Mutating a minibinder against a bacterial SRPBCC domain-containing protein

The target is a bacterial SRPBCC domain-containing protein: MPAKDFSTVIEIAAPAQRVWDVLTDFASYPQWNPMIRRASGELRVGARLKVRYQPRGSRGYTFRPKLLAVEPGRELRWLGWPRFPGIFDFEHYWIMEDKPDGRVALRHGTIISGLLAAKVAEAMERASKKPFEEMNRAHKQRAEGKLP

The starting minibinder, our first baseline, is: SDKEVLDKYSFSDILHGIAEYLIAVFKGDEEALKQINPELREFSKRFFAKFSEKEKKLLLAFFEEFLKEDKEE

Every structure and outcome here reflects a computed prediction of the interface, and none comes from a laboratory measurement.

The first mutant, F11L/D13Q/L59T, ranks lower than the baseline. In the starting binder, Phe11 lies against target Phe88, Val120 and Met124, Asp13 hydrogen-bonds to the backbone of target Arg59, and Leu59 touches target Leu116. The mutant cannot be placed reliably on the target. Shrinking two hydrophobic side chains and removing a charge could each contribute.

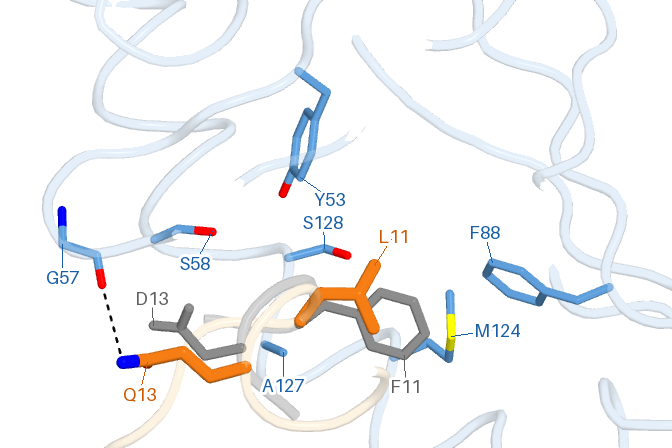
F11L and D13Q are shown with old side chains in gray, new ones in orange, and target residues including Ser58, Phe88 and Met124 in blue. Dashes in these pictures mark polar contacts in a single prediction; the description keeps to bonds found in a majority of the models.

K3Y/F11E ranks about level with the baseline and is not kept. Binder Tyr3 rests against target Arg126, as the lysine does, and adds a hydrogen bond to target Glu122. Binder Glu11 gives up target Phe88 and Val120 but hydrogen-bonds to target Tyr53 and Tyr61. A site that looks hydrophobic thus also offers polar partners.

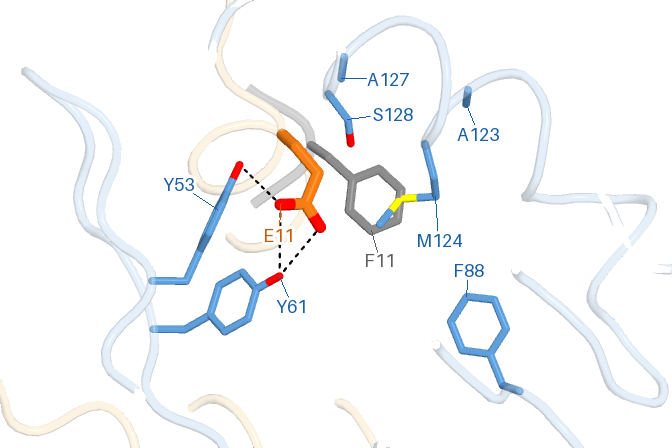
F11E is shown among target Tyr53, Tyr61, Phe88 and Met124.

F47Y/F62H is expected to be a weaker binder. Phe47, in binder helix 4, covers target Leu116 and Val120, whereas tyrosine only grazes the target, perhaps because its hydroxyl suits this nonpolar patch poorly. In helix 5, binder His62 retains the phenylalanine's contacts with target Pro82, Phe84 and Ile87 and adds a hydrogen bond to that loop's backbone.

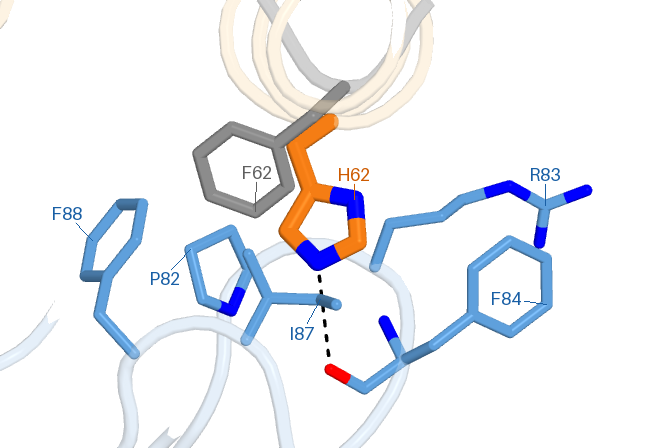
F62H is shown beside target Pro82, Arg83, Phe84 and Ile87.

With S10R/F62H, predicted binding is essentially unchanged, and the baseline stays. Binder position 10 trades a hydrogen bond to target Ser58 for a salt bridge to target Glu134, while His62 again sits against the loop around target Phe84. This points to F47Y as the likelier cause of the previous loss, although the arginine could be offsetting a cost of the histidine.

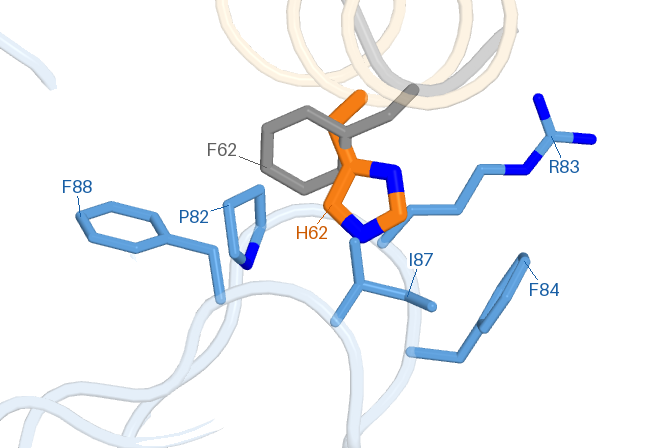
F62H appears with target Pro82, Phe84, Ile87 and Phe88.

S12D/G17M/F66W gives a predicted loss. Binder Asp12 keeps the serine's hydrogen bond to the backbone of target Gly60 but no longer nestles against target Gly60 and Tyr61. Binder Met17 finds no lasting partner, and Trp66 touches target Tyr61 and Pro82 just as phenylalanine does. Position 12 may need a small, neutral residue, but its effect is not isolated.

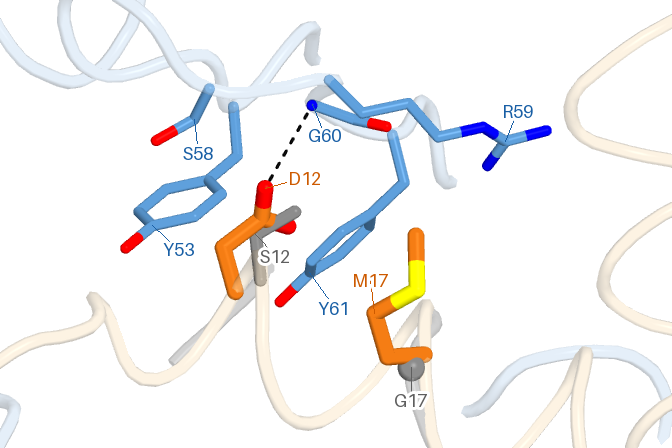
S12D and G17M are shown near target Ser58, Arg59, Gly60 and Tyr61.

K50F/L58E/F66P is predicted to bind much more weakly, and no dependable complex emerges. In the baseline, binder Lys50 bonds through its backbone to target Lys119, and Leu58 skims target Leu115. Proline is a natural suspect, since it removes the ring that meets target Tyr61 and Pro82 and probably distorts binder helix 5.

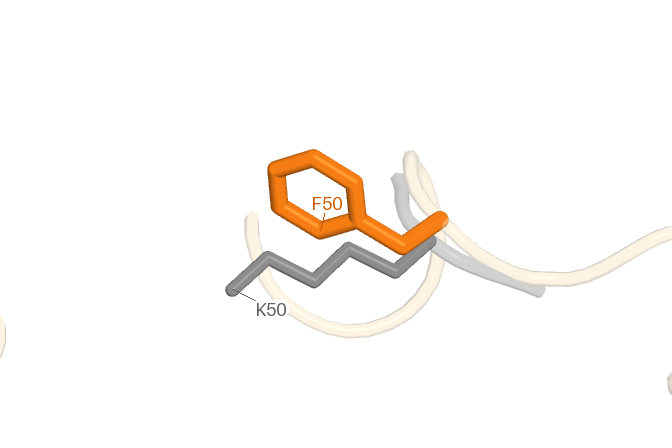
K50F is shown with no target residue close enough to draw.

F11E/L15I/E20D brings a large predicted gain and becomes the baseline. Where phenylalanine offers only nonpolar contact, binder Glu11 hydrogen-bonds to target Tyr53 and Tyr61 while lying against target Met124 and Ala127. Binder Ile15 has little target contact, and Asp20 preserves the salt bridge to target Arg59. Elsewhere, binder His16 gains a hydrogen bond to that arginine, and Leu59 reaches target Phe88. Since F11E gives no gain alongside K3Y, either its new companions help or K3Y masks its benefit.

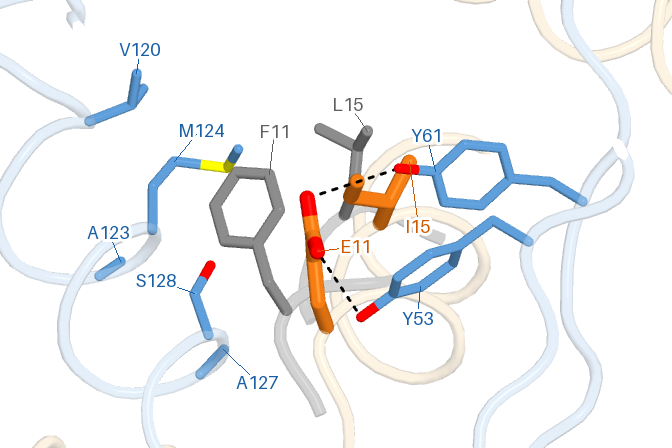
F11E and L15I are shown with target Tyr53, Tyr61, Met124 and Ala127.

Against this new baseline, E11L/E73Q ranks far lower. Binder Leu11 still fits against target Tyr53, Met124 and Ala127, but it cannot accept hydrogen bonds from the two target tyrosines. Binder residue 73 makes only glancing contact before and after, so the missing bonds are the more plausible cause.

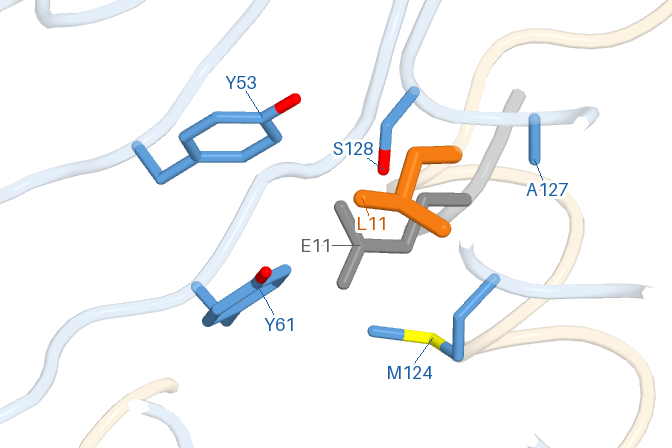
E11L is shown next to target Tyr53, Tyr61 and Met124.

E11L/L58I also gives a large predicted loss. Binder position 58 only brushes target Ile87 and Leu116 with either side chain, while Leu11 again keeps the packing and drops the hydrogen bonds. Two similar results with different, peripheral companions suggest that the carboxylate matters and that filling the space is insufficient.

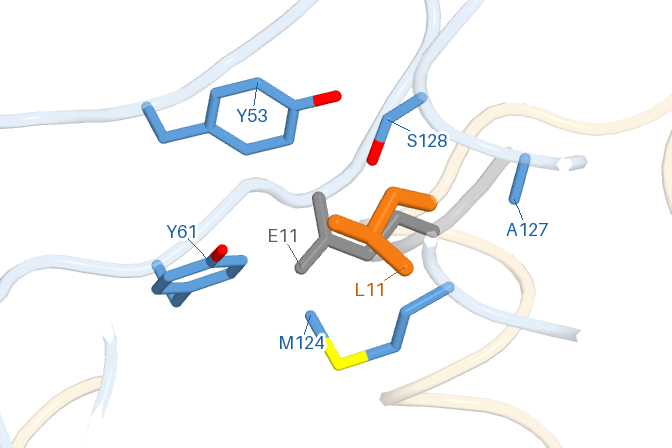
E11L appears among target Tyr53, Tyr61, Ala127 and Ser128.

D13P/E69L is expected to be a much weaker binder, with no trustworthy placement on the target. The baseline uses binder Asp13 to bond to the backbone of target Arg59, and binder Glu69 to pair with target Arg48. Both acidic groups disappear, and proline may also disturb binder helix 2, so the causes cannot be separated.

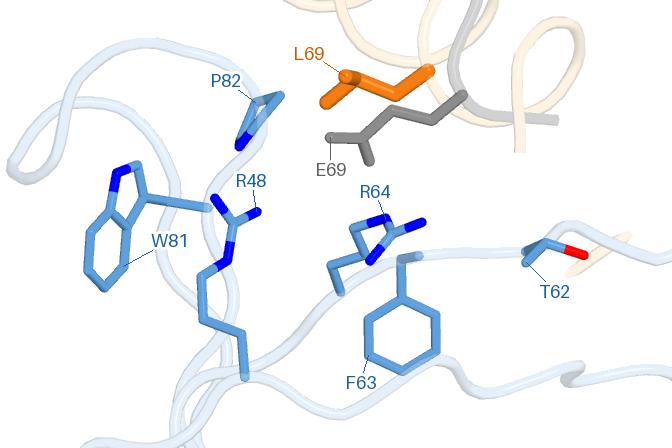
E69L is shown with target Arg48, Phe63, Arg64 and Trp81.

A61K/F66D ranks far below the baseline, and its binding geometry is uncertain. Binder Phe66 ordinarily rests on target Tyr61 and Trp81, an aromatic surface that a small, charged aspartate would cover poorly. Lysine at binder position 61 also brings bulk and charge close to target Phe84. Either mismatch could be responsible.

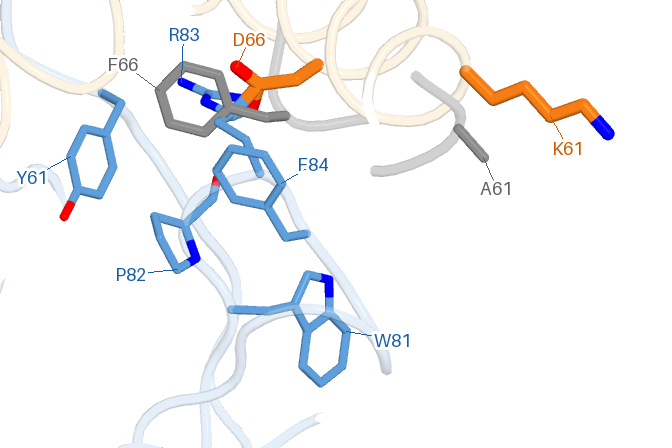
F66D and A61K are shown near target Tyr61, Trp81 and Phe84.

For F51Y/L59Y/E69N, the result is a large predicted loss. Binder Tyr51 largely lets go of target Lys119, and Tyr59 shifts from target Phe88 to Ile87 while staying on target Leu116. Binder Asn69 loses the salt bridge to target Arg48. Both mutants lacking Glu69 fare badly, which hints at a need for the acid without isolating it.

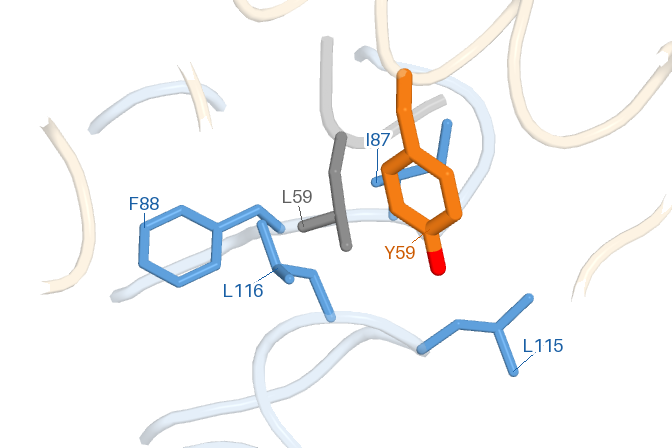
L59Y is shown beside target Ile87, Phe88, Leu115 and Leu116.

F62Y/E65L is predicted to bind far more weakly. In this baseline, binder Phe62 sits among target Trp81, Phe84 and Phe88. Tyrosine touches other parts of that loop but leaves the tryptophan. Binder Leu65 still lies along target Arg83, yet loses the glutamate's salt bridge to it and the contact with target Phe84. Both aromatic fit and charge pairing may suffer.

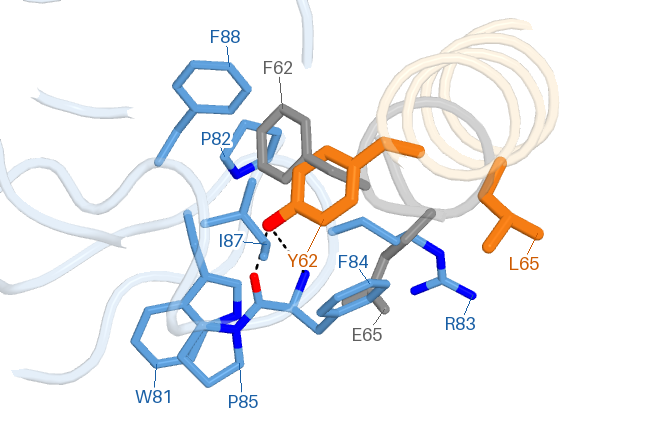
F62Y and E65L are shown with target Trp81, Arg83, Phe84 and Phe88.

E11F/H16S/K50Q ranks much lower. Restoring binder Phe11 recovers contact with target Phe88 and Val120 at the expense of the tyrosine hydrogen bonds. Binder Ser16 still bonds to target Arg59 but lacks the histidine's packing, and Gln50 leans on target Lys119 without the former backbone bond. The result fits a preference for Glu11, though all three mutations may contribute.

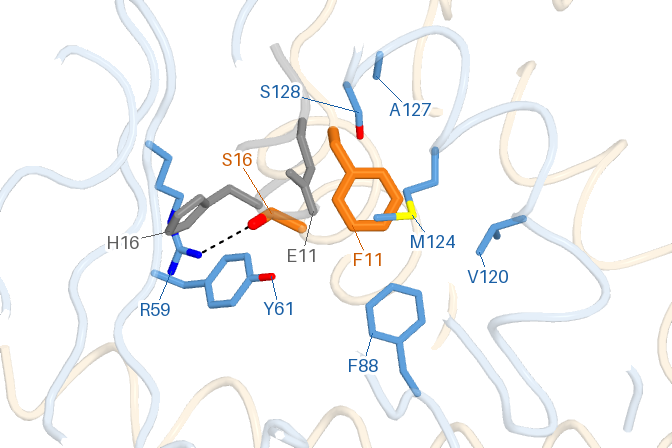
E11F and H16S are shown among target Arg59, Tyr61, Phe88 and Met124.

E55Q/E72Q is expected to be a weaker binder. Binder Gln55 stays against target Leu116, but the salt bridge to target Lys119 becomes a hydrogen bond. Binder residue 72 loses its backbone hydrogen bond to target Lys50. Because glutamine nearly matches glutamate in shape, the loss plausibly reflects reduced negative charge facing a basic surface.

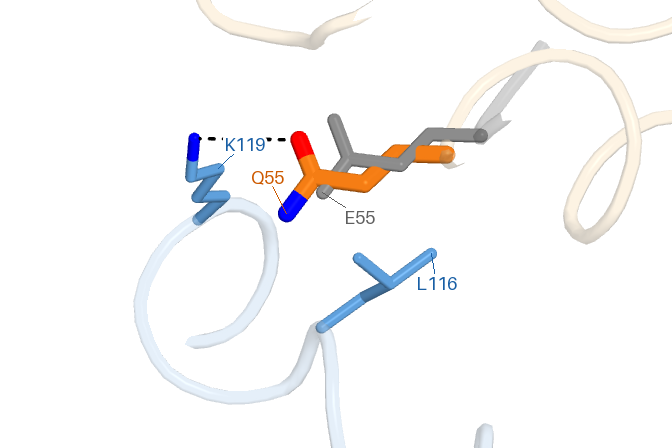
E55Q is shown next to target Leu116 and Lys119.

L58K/F62Y produces a large predicted loss. Binder Lys58 makes no persistent contact, where leucine makes a faint one. Binder Tyr62 gains a hydrogen bond to the backbone of target Phe88 but again loses target Trp81. That shared feature of the two F62Y mutants suggests that the hydroxyl moves the ring out of its preferred seat.

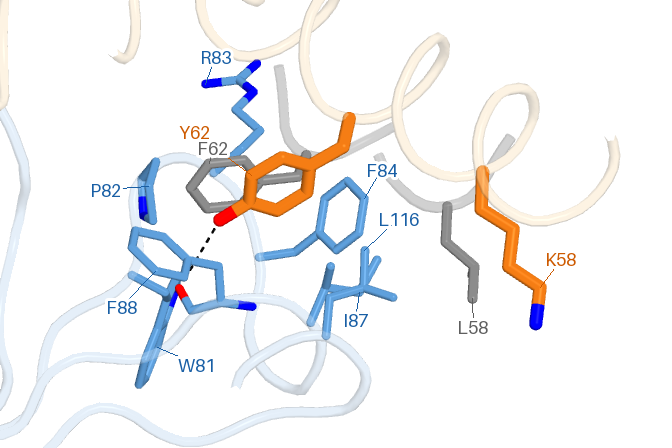
F62Y and L58K are shown with target Trp81, Phe84, Phe88 and Leu116.

E55L/F66L is predicted to bind much more weakly, and the complex is too uncertain to read new contacts from. Binder Leu55 cannot form the salt bridge to target Lys119, and Leu66 has no flat ring to offer target Tyr61 and Trp81. Hydrophobic character alone seems inadequate for at least one of these roles.

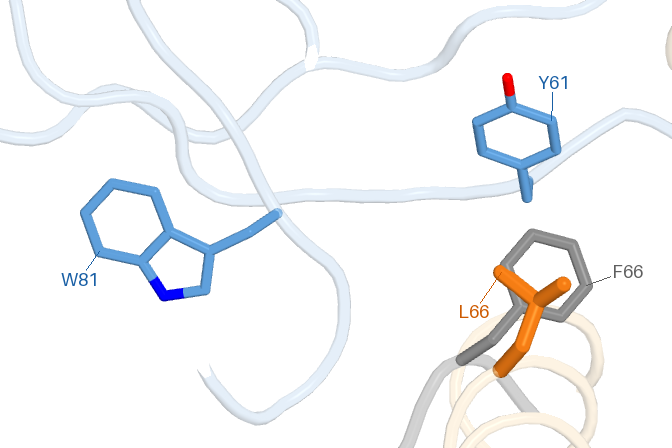
F66L is shown beside target Tyr61 and Trp81.

E11L/F51L/E55S ranks far lower, again without a reliable arrangement on the target. It removes the carboxylate that bonds to target Tyr53 and Tyr61, along with the ring and the acid that engage target Lys119. Given the earlier E11L mutants, that mutation may account for much of the loss.

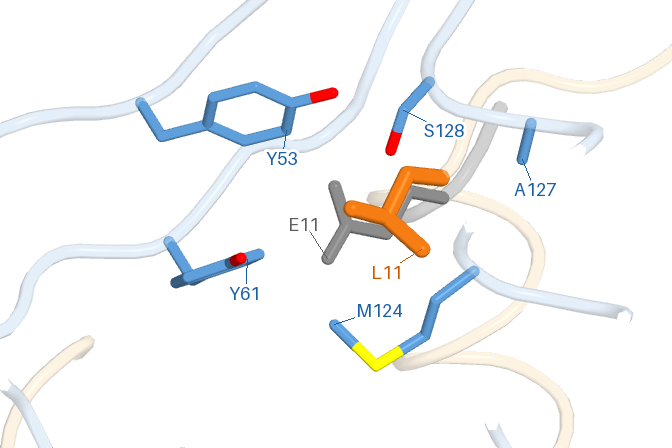
E11L is shown with target Tyr53, Tyr61, Met124 and Ala127.

I15M/E73I is predicted to bind more tightly and becomes the baseline. Binder Met15 only grazes target Phe88, much as isoleucine grazes target Tyr61. Binder Ile73 hydrogen-bonds to target Lys50, which the glutamate hardly reaches, but it does so through its backbone. Nearby, binder Glu69 gains contact with target Phe63 and Arg64, and binder Leu58 with target Ile87. The new side chains' own contacts do not explain the gain, which may come from a resettling of helix 5.

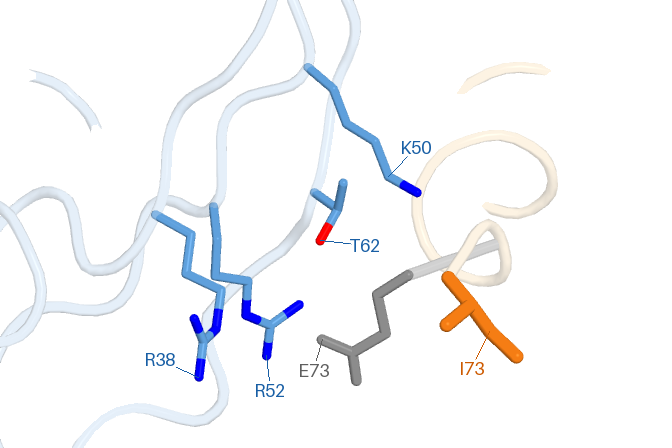
E73I is shown near target Arg38, Lys50, Arg52 and Thr62.

This mutant is the best design overall. It carries F11E/L15M/E20D/E73I relative to the start, ranks far higher than the start, and has a confidently predicted interface.

Its sequence is: SDKEVLDKYSESDIMHGIADYLIAVFKGDEEALKQINPELREFSKRFFAKFSEKEKKLLLAFFEEFLKEDKEI

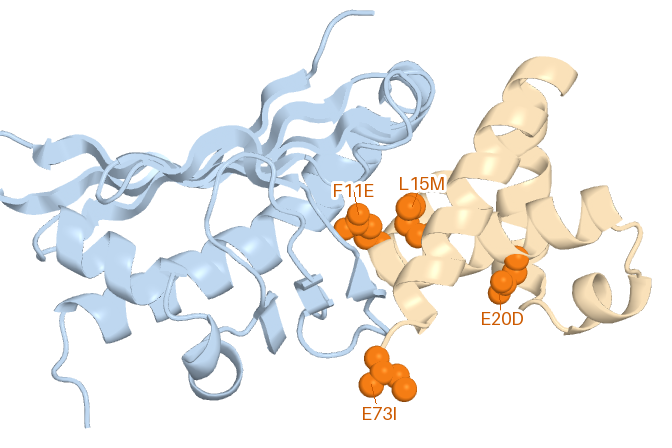
The final complex is shown with the target in pale blue, the binder in pale orange, and side chains that differ from the start as orange spheres.

Against this target, the predictions favor an interface carried mainly by binder helices 2 and 5. In helix 2, the best-supported choice is glutamate at position 11, bonding to target Tyr53 and Tyr61. Every mutant that replaces it with a hydrophobic residue ranks far lower, although its benefit depends on the accompanying mutations. Beside it, a small Ser12 and the ring of His16 suit the target stretch from Arg59 to Tyr61.

For the nonpolar surfaces, the predictions favor binder Phe62 and Phe66 against the aromatic residues around target Trp81, and binder Phe47, Phe51 and Leu59 around target Leu116. Histidine may be tolerated at position 62. The target's basic residues call for acids, with binder Asp7, Glu65, Glu69 and Asp70 pairing with target Arg126, Arg83, Arg48 and Arg52, respectively. Binder Glu55 also appears worth keeping, although its salt bridge is absent from the final model.

The predictions disfavor tyrosine in place of the binder's nonpolar contact residues, proline in its interface helices, charge at position 66, and removal of the acids that face target arginines and lysines. Each of these warnings is inferred from mutants carrying several mutations at once.